The target was small ribosomal subunit protein bS20 from bacteria.

Target sequence: MAKRIKSGLKRRRQNEVRRNRNRAVRTRVRNAIKVLRAAITSGDAGQVKELLPRTVSVIEGGVRKGVFQRNTASRYKSRLTVQANAVLQPKQS

Starting nanobody (VHH), numbered sequentially along the chain: QVQLVETGGGLVQAGGSLRLSCATSGFIENVLYTGWYRQAPGKERELVASIIVVGAPNYADSVKGRFTISRDNAKNTISLEMNSLKPDDTAVYYCNIISLSDGITSNWGQGTQVTVSS

A model of the two together, with the target as the first chain:
Amino acid sequence: MAKRIKSGLKRRRQNEVRRNRNRAVRTRVRNAIKVLRAAITSGDAGQVKELLPRTVSVIEGGVRKGVFQRNTASRYKSRLTVQANAVLQPKQS
Amino acid sequence: QVQLVETGGGLVQAGGSLRLSCATSGFIENVLYTGWYRQAPGKERELVASIIVVGAPNYADSVKGRFTISRDNAKNTISLEMNSLKPDDTAVYYCNIISLSDGITSNWGQGTQVTVSS
Repeated sequence: MAKRIKSGLKRRRQNEVRRNRNRAVRTRVRNAIKVLRAAITSGDAGQVKELLPRTVSVIEGGVRKGVFQRNTASRYKSRLTVQANAVLQPKQS
Repeated sequence: QVQLVETGGGLVQAGGSLRLSCATSGFIENVLYTGWYRQAPGKERELVASIIVVGAPNYADSVKGRFTISRDNAKNTISLEMNSLKPDDTAVYYCNIISLSDGITSNWGQGTQVTVSS
């Protein structure tokens, strides 16, 4: 019992550190998406061109760190790419 | 409304150095993006350097290794250190901040002129 309690306390502290890191990674990914969407909404093609590949890279980093599911990341990347391309290559109907 | 003010521009000889600073007129919550852009006469505004949230800086290929962007969160200032300046670096330099406060807002400064003589 005492060994379990000490081992459990150490594992709880390590789990808290891991959860805090994972939350920070999730927040970074979500905020990067918000920044790209702001540039898309403003219609700033130069900014969208810069931000799209960087935002995709941040999303992929979240998947590699196990904080962001691959299927979710694929949907975000696809939707963001379509939206960004509408700004970068505006075509009529 | 927050205002951005660029300082540190001016005339410099090729090979010289300048340091630009971008200060805010008030407190800005939750800065998500900071960037320096430049626009030469007759050209589109182009990226020079940027930082998304908390991450490694990104640089345009033309300035990589010569320019350094930094951000001091405590002072709410963004700096661009420019070394080994070339005549092609002549432009008006603008700072940009995207922040989350009452919605997402993008703010641009009025610009500071950098002129690099040959």

All structures and binding outcomes described here came from computational prediction, and none was measured.

## Mutant 1: Ser50His

The CDR2 substitution Ser50His left predicted binding essentially unchanged. Serine had hydrogen-bonded to target Glu50 and Arg54, whereas histidine only grazed Leu51 and Arg54. Binder Tyr33 also lost its bond to Glu50, but binder Asn58 gained one to Arg54, perhaps compensating. The starting design remained the parent sequence.

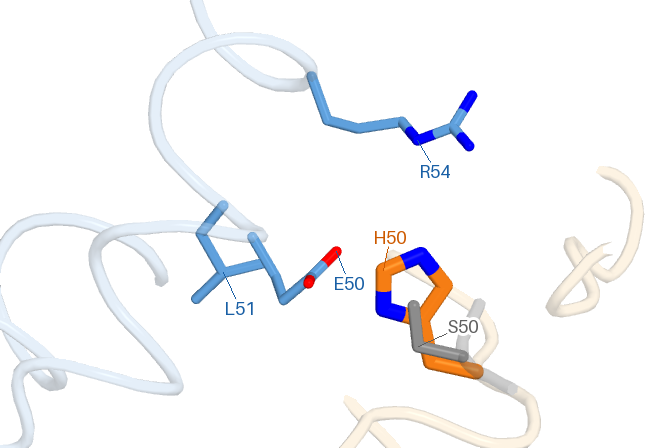
Ser50His beside target Glu50, Leu51 and Arg54, with the old side chain gray, the new one orange and target residues blue. Here and below, any dashes link polar atoms that lie close in one sampled model; a bond that most other predictions lack is treated as absent in the text.

## Mutant 2: Tyr33Trp and Ile104Arg

Tyr33Trp in CDR1, combined with Ile104Arg in CDR3, was disfavored by the calculation. Tryptophan kept tyrosine's contacts with target Val35, Glu50 and Leu51, but arginine gave up most of isoleucine's packing against Lys34 and Ala38. The binder shifted, losing the salt bridge between its framework Arg45 and target Asp44. Neither substitution could be blamed individually, and both were dropped.

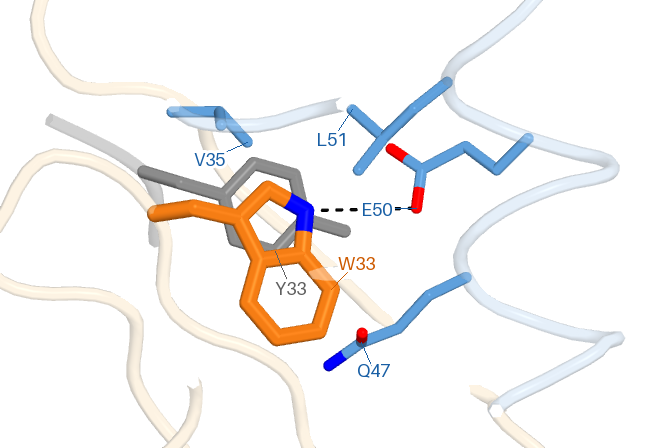
Tyr33Trp with target Val35, Gln47, Glu50 and Leu51.

## Mutant 3: Val53Gly

Val53Gly in CDR2 had a neutral predicted effect and was not retained. Valine had only brushed target Arg28 and Asn31, so there was apparently little to lose when glycine made no steady contact.

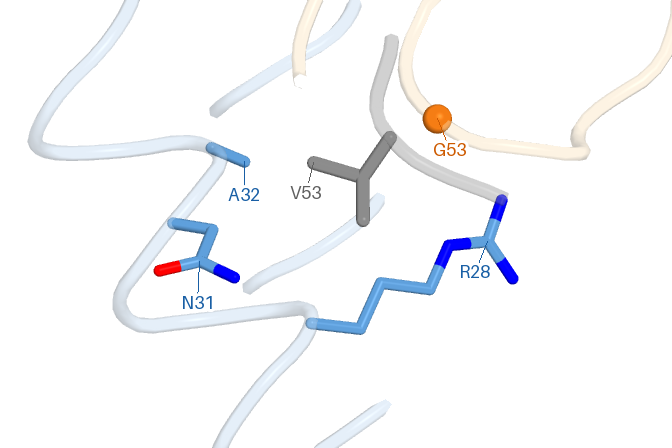
Val53Gly near target Arg28, Asn31 and Ala32.

## Mutant 4: Ile104Gln

With Ile104Gln alone, the binder was expected to be weaker. Isoleucine had rested against target Lys34 and Ala38, and the mutant could not be placed reliably. The methyl of alanine and the hydrocarbon stem of lysine probably suited a nonpolar partner better than an amide.

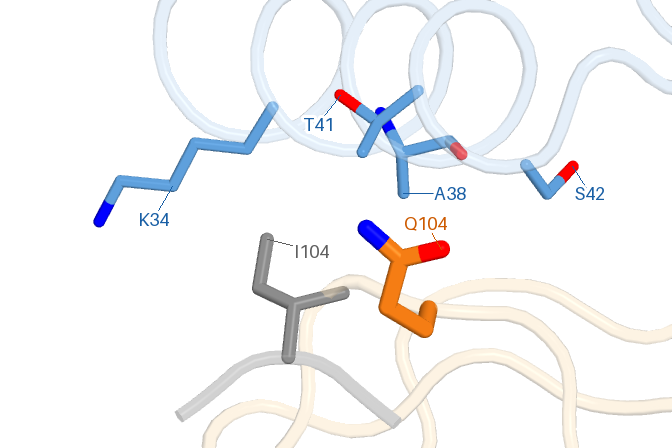
Ile104Gln, overlaid on the parent pose, near target Lys34, Ala38, Thr41 and Ser42.

## Mutant 5: Val54Gly and Gly55Val

The modelled interface improved greatly when Val54Gly and Gly55Val were made together in CDR2. Binder position 54 kept its backbone hydrogen bond to target Arg28, which required no side chain. Where Gly55 had scarcely reached Arg28, Val55 packed against both Arg28 and Val58. Moving the valine along the loop plausibly buried more nonpolar surface, although the substitutions were not tested separately. This mutant became the parent sequence.

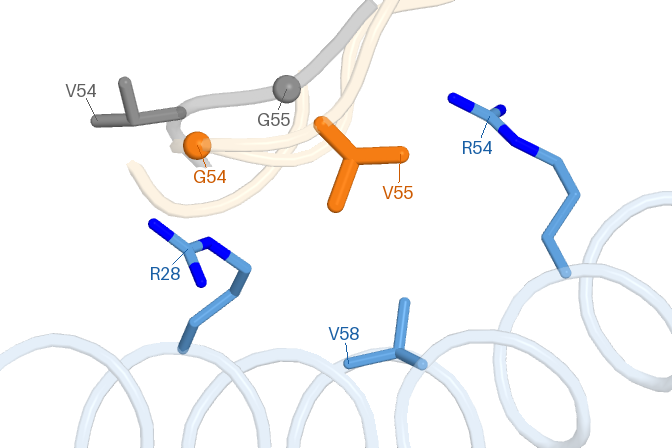
Val54Gly and Gly55Val with target Arg28, Arg54 and Val58.

## Mutant 6: Pro57Leu

The predicted effect of Pro57Leu in CDR2 was negative. Proline had only lightly touched target Arg54, and leucine made no lasting contact. However, binder Ser50 and Ala56 both lost hydrogen bonds to Arg54, while Asn58 gained one. The rigid proline may have held the loop in shape for its neighbors, and it was kept.

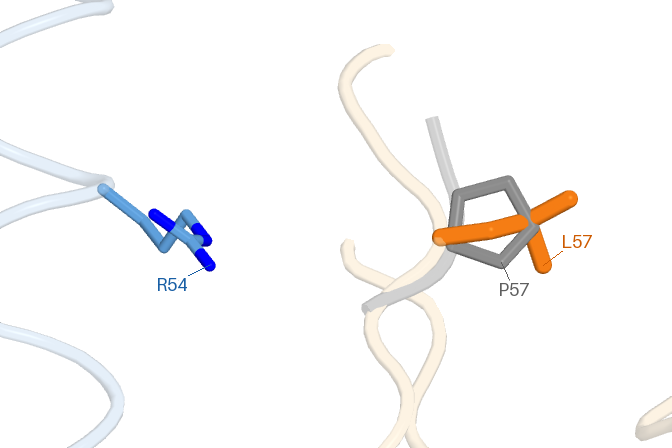
Pro57Leu beside target Arg54.

## Mutant 7: Asn96Asp

Asn96Asp in CDR3 was strongly disfavored by the calculation. Asparagine had hydrogen-bonded to target Gln47, and the mutant had no dependable pose. Aspartate is similar in size but cannot donate a side-chain hydrogen bond, and its charge may have been unwelcome near target Asp44 and Glu50.

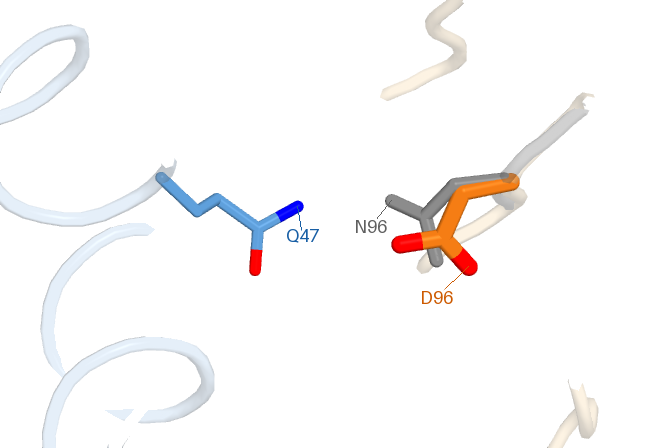
Asn96Asp, overlaid on the parent pose, beside target Gln47.

## Mutant 8: Leu32Asn and Gly54Asn

Pairing Leu32Asn in CDR1 with Gly54Asn in CDR2 gave a mutant far inferior by the score. Leucine had packed against target Asn31, Lys34 and Val35, while Asn32 only skimmed Asn31 and Val35. Binder Asn54 preserved the backbone bond to Arg28. Lost nonpolar packing was a likely cause, though a need for glycine's flexibility could not be excluded.

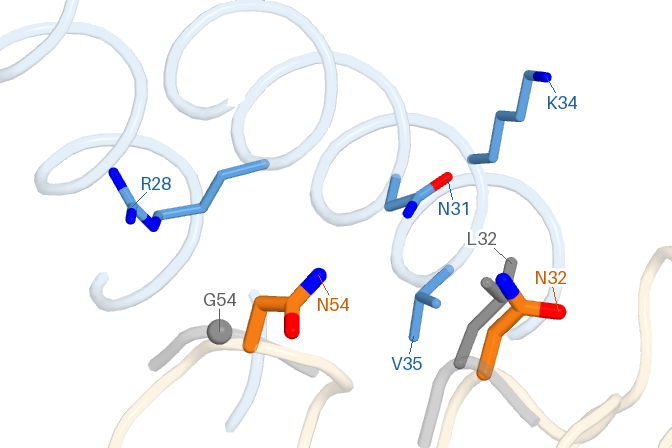
Leu32Asn and Gly54Asn with target Arg28, Asn31, Lys34 and Val35.

## Mutant 9: Tyr33Leu

Tyr33Leu was expected to give a much weaker binder. Leucine still packed against target Val35 and Leu51 but could not reproduce tyrosine's hydrogen bond to Glu50. Hydrophobic contact alone appeared insufficient at this CDR1 position.

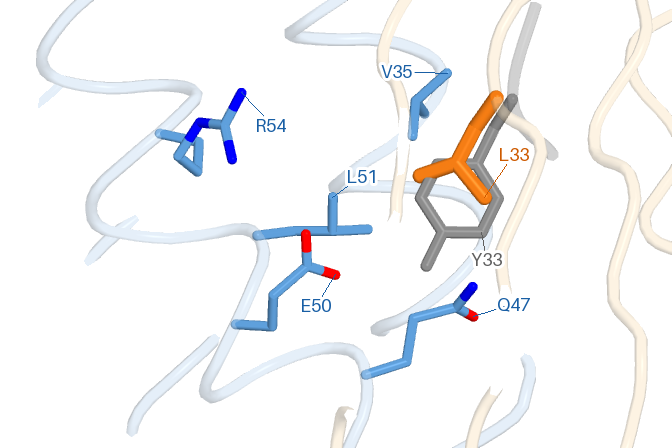
Tyr33Leu among target Val35, Gln47, Glu50, Leu51 and Arg54.

## Mutant 10: Tyr33Ala

Tyr33Ala had a large negative predicted effect, and no reliable pose emerged. Alanine removed both the ring that had covered target Val35 and Leu51 and the hydroxyl that had bonded to Glu50. Together with the leucine mutant, this suggested that Tyr33 anchored the interface.

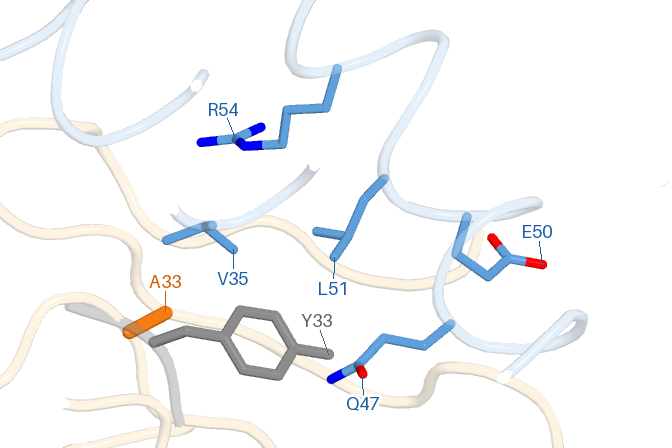
Tyr33Ala, with target Val35, Gln47, Glu50, Leu51 and Arg54.

## Mutant 11: Val53Gly

Val53Gly, repeated in the current parent sequence, was disfavored by the calculation. Here valine had packed against target Asn31, while glycine merely grazed Arg28. The substitution had been neutral before the changes at binder positions 54 and 55, so the remodelled loop seemed to have given Val53 a role.

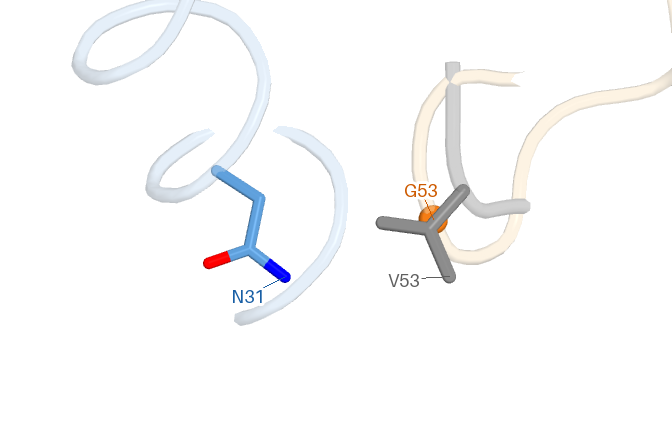
Val53Gly beside target Asn31.

## Mutant 12: Ile52Trp

The modelled interface deteriorated sharply with Ile52Trp in CDR2. Isoleucine had packed against target Ala32, Leu51 and Arg54, whereas tryptophan lay against Ala32 and Val35. Binder Ser50 and Ala56 lost their hydrogen bonds to Arg54, suggesting that the bulky indole disturbed the loop's fit.

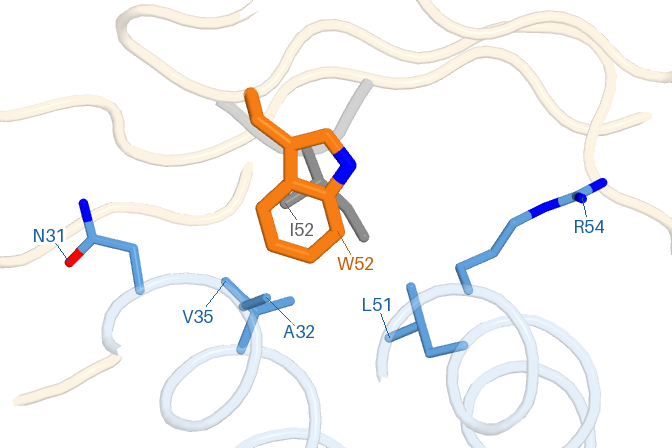
Ile52Trp among target Asn31, Ala32, Val35, Leu51 and Arg54.

## Mutant 13: Leu32Tyr and Asn58His

Leu32Tyr, together with Asn58His in CDR2, was far inferior by the score. Tyr32 kept target Lys34 and Val35 but lost Asn31, and His58 packed against Gln47 instead of Arg54. The binder shifted, and its Tyr33 lost both the Val35 contact and the Glu50 hydrogen bond. Either larger side chain could have displaced this anchor.

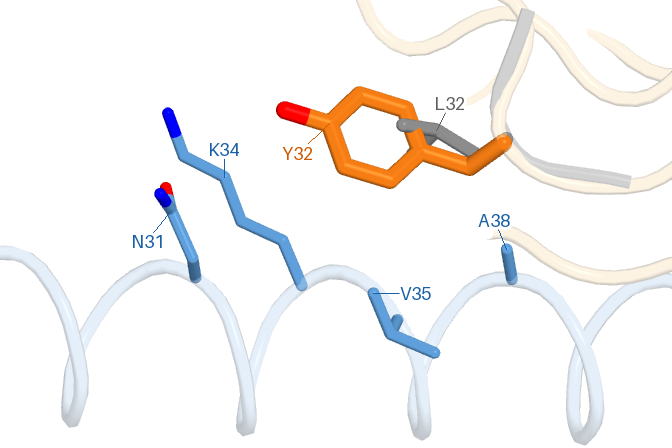
Leu32Tyr near target Asn31, Lys34, Val35 and Ala38, with the parent overlaid on the new pose.

## Mutant 14: Ile52Leu

The calculation favored Ile52Leu, which entered the parent sequence. Leucine packed against target Ala32 and Val35, giving up Leu51 and Arg54, and binder Tyr33 gained packing against Glu50. Tryptophan had reached the same two residues, so those contacts alone did not explain the gain. The smaller leucine probably fitted better because it left the hydrogen bonds to Arg54 intact.

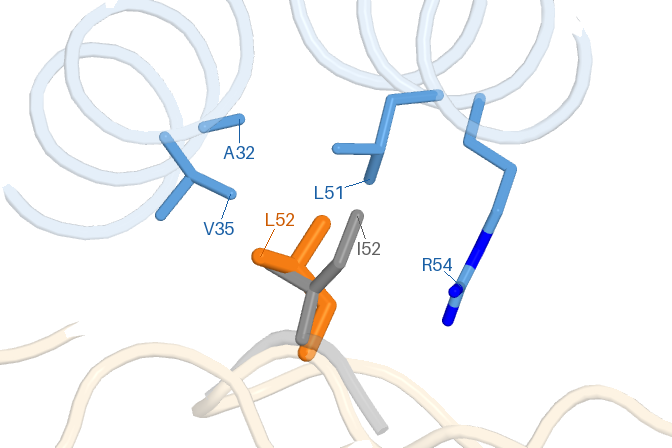
Ile52Leu with target Ala32, Val35, Leu51 and Arg54.

## Mutant 15: Leu100Thr

Leu100Thr in CDR3 made no appreciable difference to the score and was not adopted. Leucine had made only glancing contact with target Lys34, and threonine made none consistently, as suited a position at the edge of the interface.

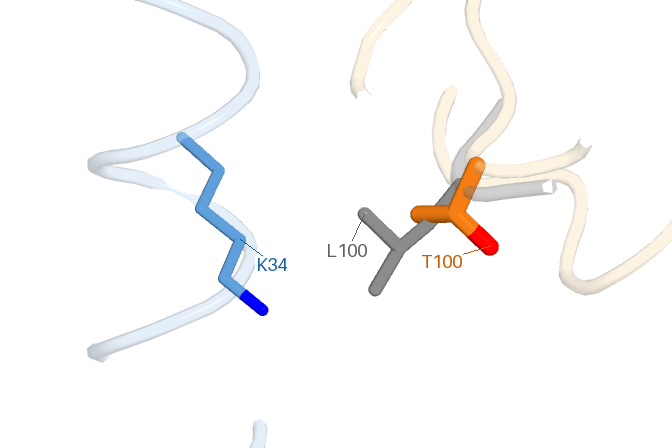
Leu100Thr near target Lys34.

## Mutant 16: Ser106Asn

Ser106Asn in CDR3 was expected to produce a stronger binder. Serine had hardly reached target Gln47, but asparagine hydrogen-bonded to both Ser42 and Gln47. Its longer side chain, able to donate and accept hydrogen bonds, apparently spanned the gap. The substitution joined the parent sequence.

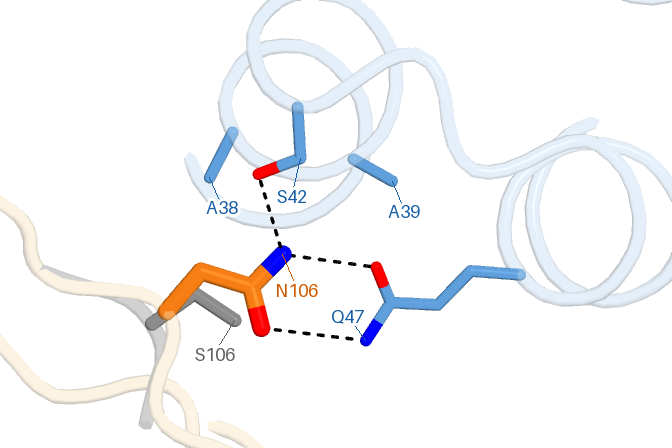
Ser106Asn with target Ala38, Ala39, Ser42 and Gln47.

## Mutant 17: Asp102Gly and Ile104Val

The CDR3 pair Asp102Gly and Ile104Val scored about the same as the parent sequence and was set aside. Neither residue at position 102 engaged the target steadily. Valine touched target Lys34 and Ala38 more lightly than isoleucine had, so a smaller nonpolar residue seemed tolerable, at least alongside Gly102.

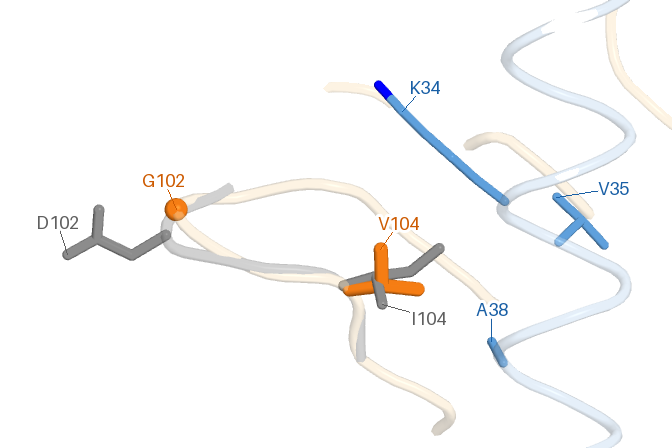
Ile104Val and Asp102Gly, with target Lys34, Val35 and Ala38.

## Mutant 18: Asn58Arg and Ile104Val

Combining Asn58Arg with Ile104Val had a strongly negative predicted effect. Asparagine had bonded to target Glu50 and packed against Arg54. Arginine formed a salt bridge with Glu50, bonded to the Gly46 backbone and touched Gln47, but the binder adopted a different pose in which Val104 lost steady contact. The earlier tolerance of Val104 pointed toward arginine as the cause without proving it. A new salt bridge did not guarantee a better interface.

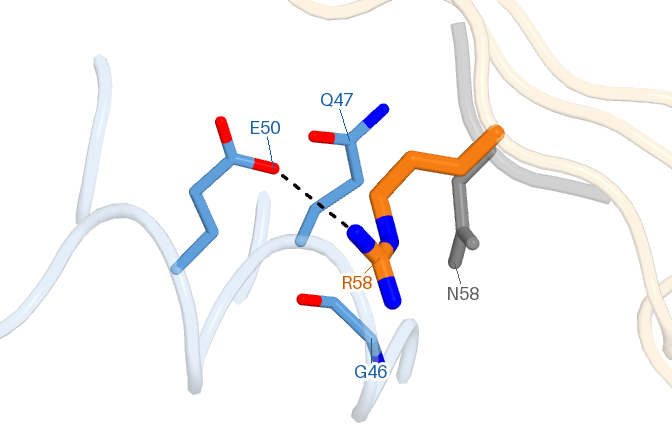
Asn58Arg with target Gly46, Gln47 and Glu50, the parent overlaid on the new pose.

## Mutant 19: Ile98Trp and Asn106Leu

With Ile98Trp and Asn106Leu in CDR3, the modelled interface deteriorated greatly. Tryptophan kept isoleucine's contact with target Val35, added Ala38 and bonded to Gln47. Leucine, however, lost both of asparagine's hydrogen bonds, and binder Val55 no longer packed against target Arg28. The lost bonds probably mattered, although crowding by tryptophan may also have contributed.

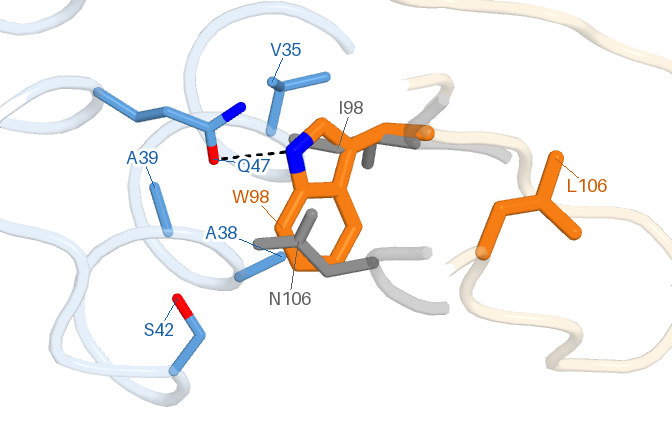
Ile98Trp and Asn106Leu with target Val35, Ala38, Ala39, Ser42 and Gln47.

## The final design

The best design was mutant 16, which carried Ile52Leu, Val54Gly, Gly55Val and Ser106Asn. It was far superior to the starting design by the score, and its interface was predicted with confidence.

Final sequence: QVQLVETGGGLVQAGGSLRLSCATSGFIENVLYTGWYRQAPGKERELVASILVGVAPNYADSVKGRFTISRDNAKNTISLEMNSLKPDDTAVYYCNIISLSDGITNNWGQGTQVTVSS

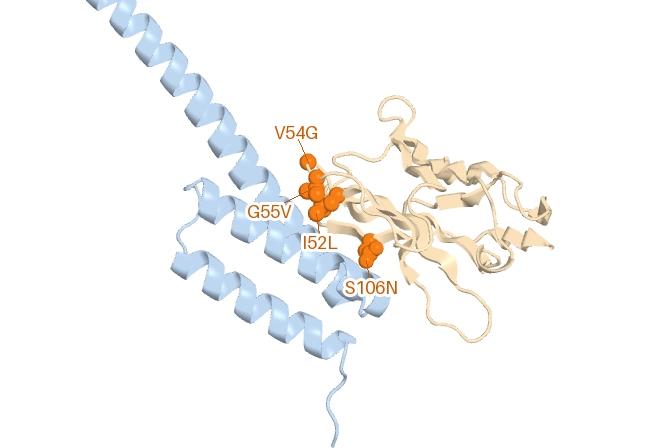
The final complex, with the target pale blue, the binder pale orange and the substituted side chains as orange spheres.

## What the target wanted

The predictions favored nonpolar side chains of moderate size along the target helix from Arg28 to Ala38, supplied by binder Leu32, Leu52, Val55, Ile98 and Ile104. Glycine at 54 accompanied Val55, with Val53 and Pro57 apparently supporting the loop. Binder Tyr33 was central, combining a ring against target Val35 and Leu51 with a hydrogen bond to Glu50.

Polar target residues were best met by small, neutral partners: binder Ser50 and Asn58 at Glu50 and Arg54, Asn96 at Gln47, and Asn106 at Ser42 and Gln47. Framework Arg45 provided a salt bridge to target Asp44. Binder positions 100 and 102 appeared to matter little.

The calculations argued against small nonpolar residues at binder position 33, tryptophan at 52, a negative charge at 96 and long polar residues at 104. Paired substitutions also cautioned, less conclusively, against replacing Leu32, enlarging Asn58 or making position 106 nonpolar. New contacts were favored when they left the existing pose and hydrogen bonds in place.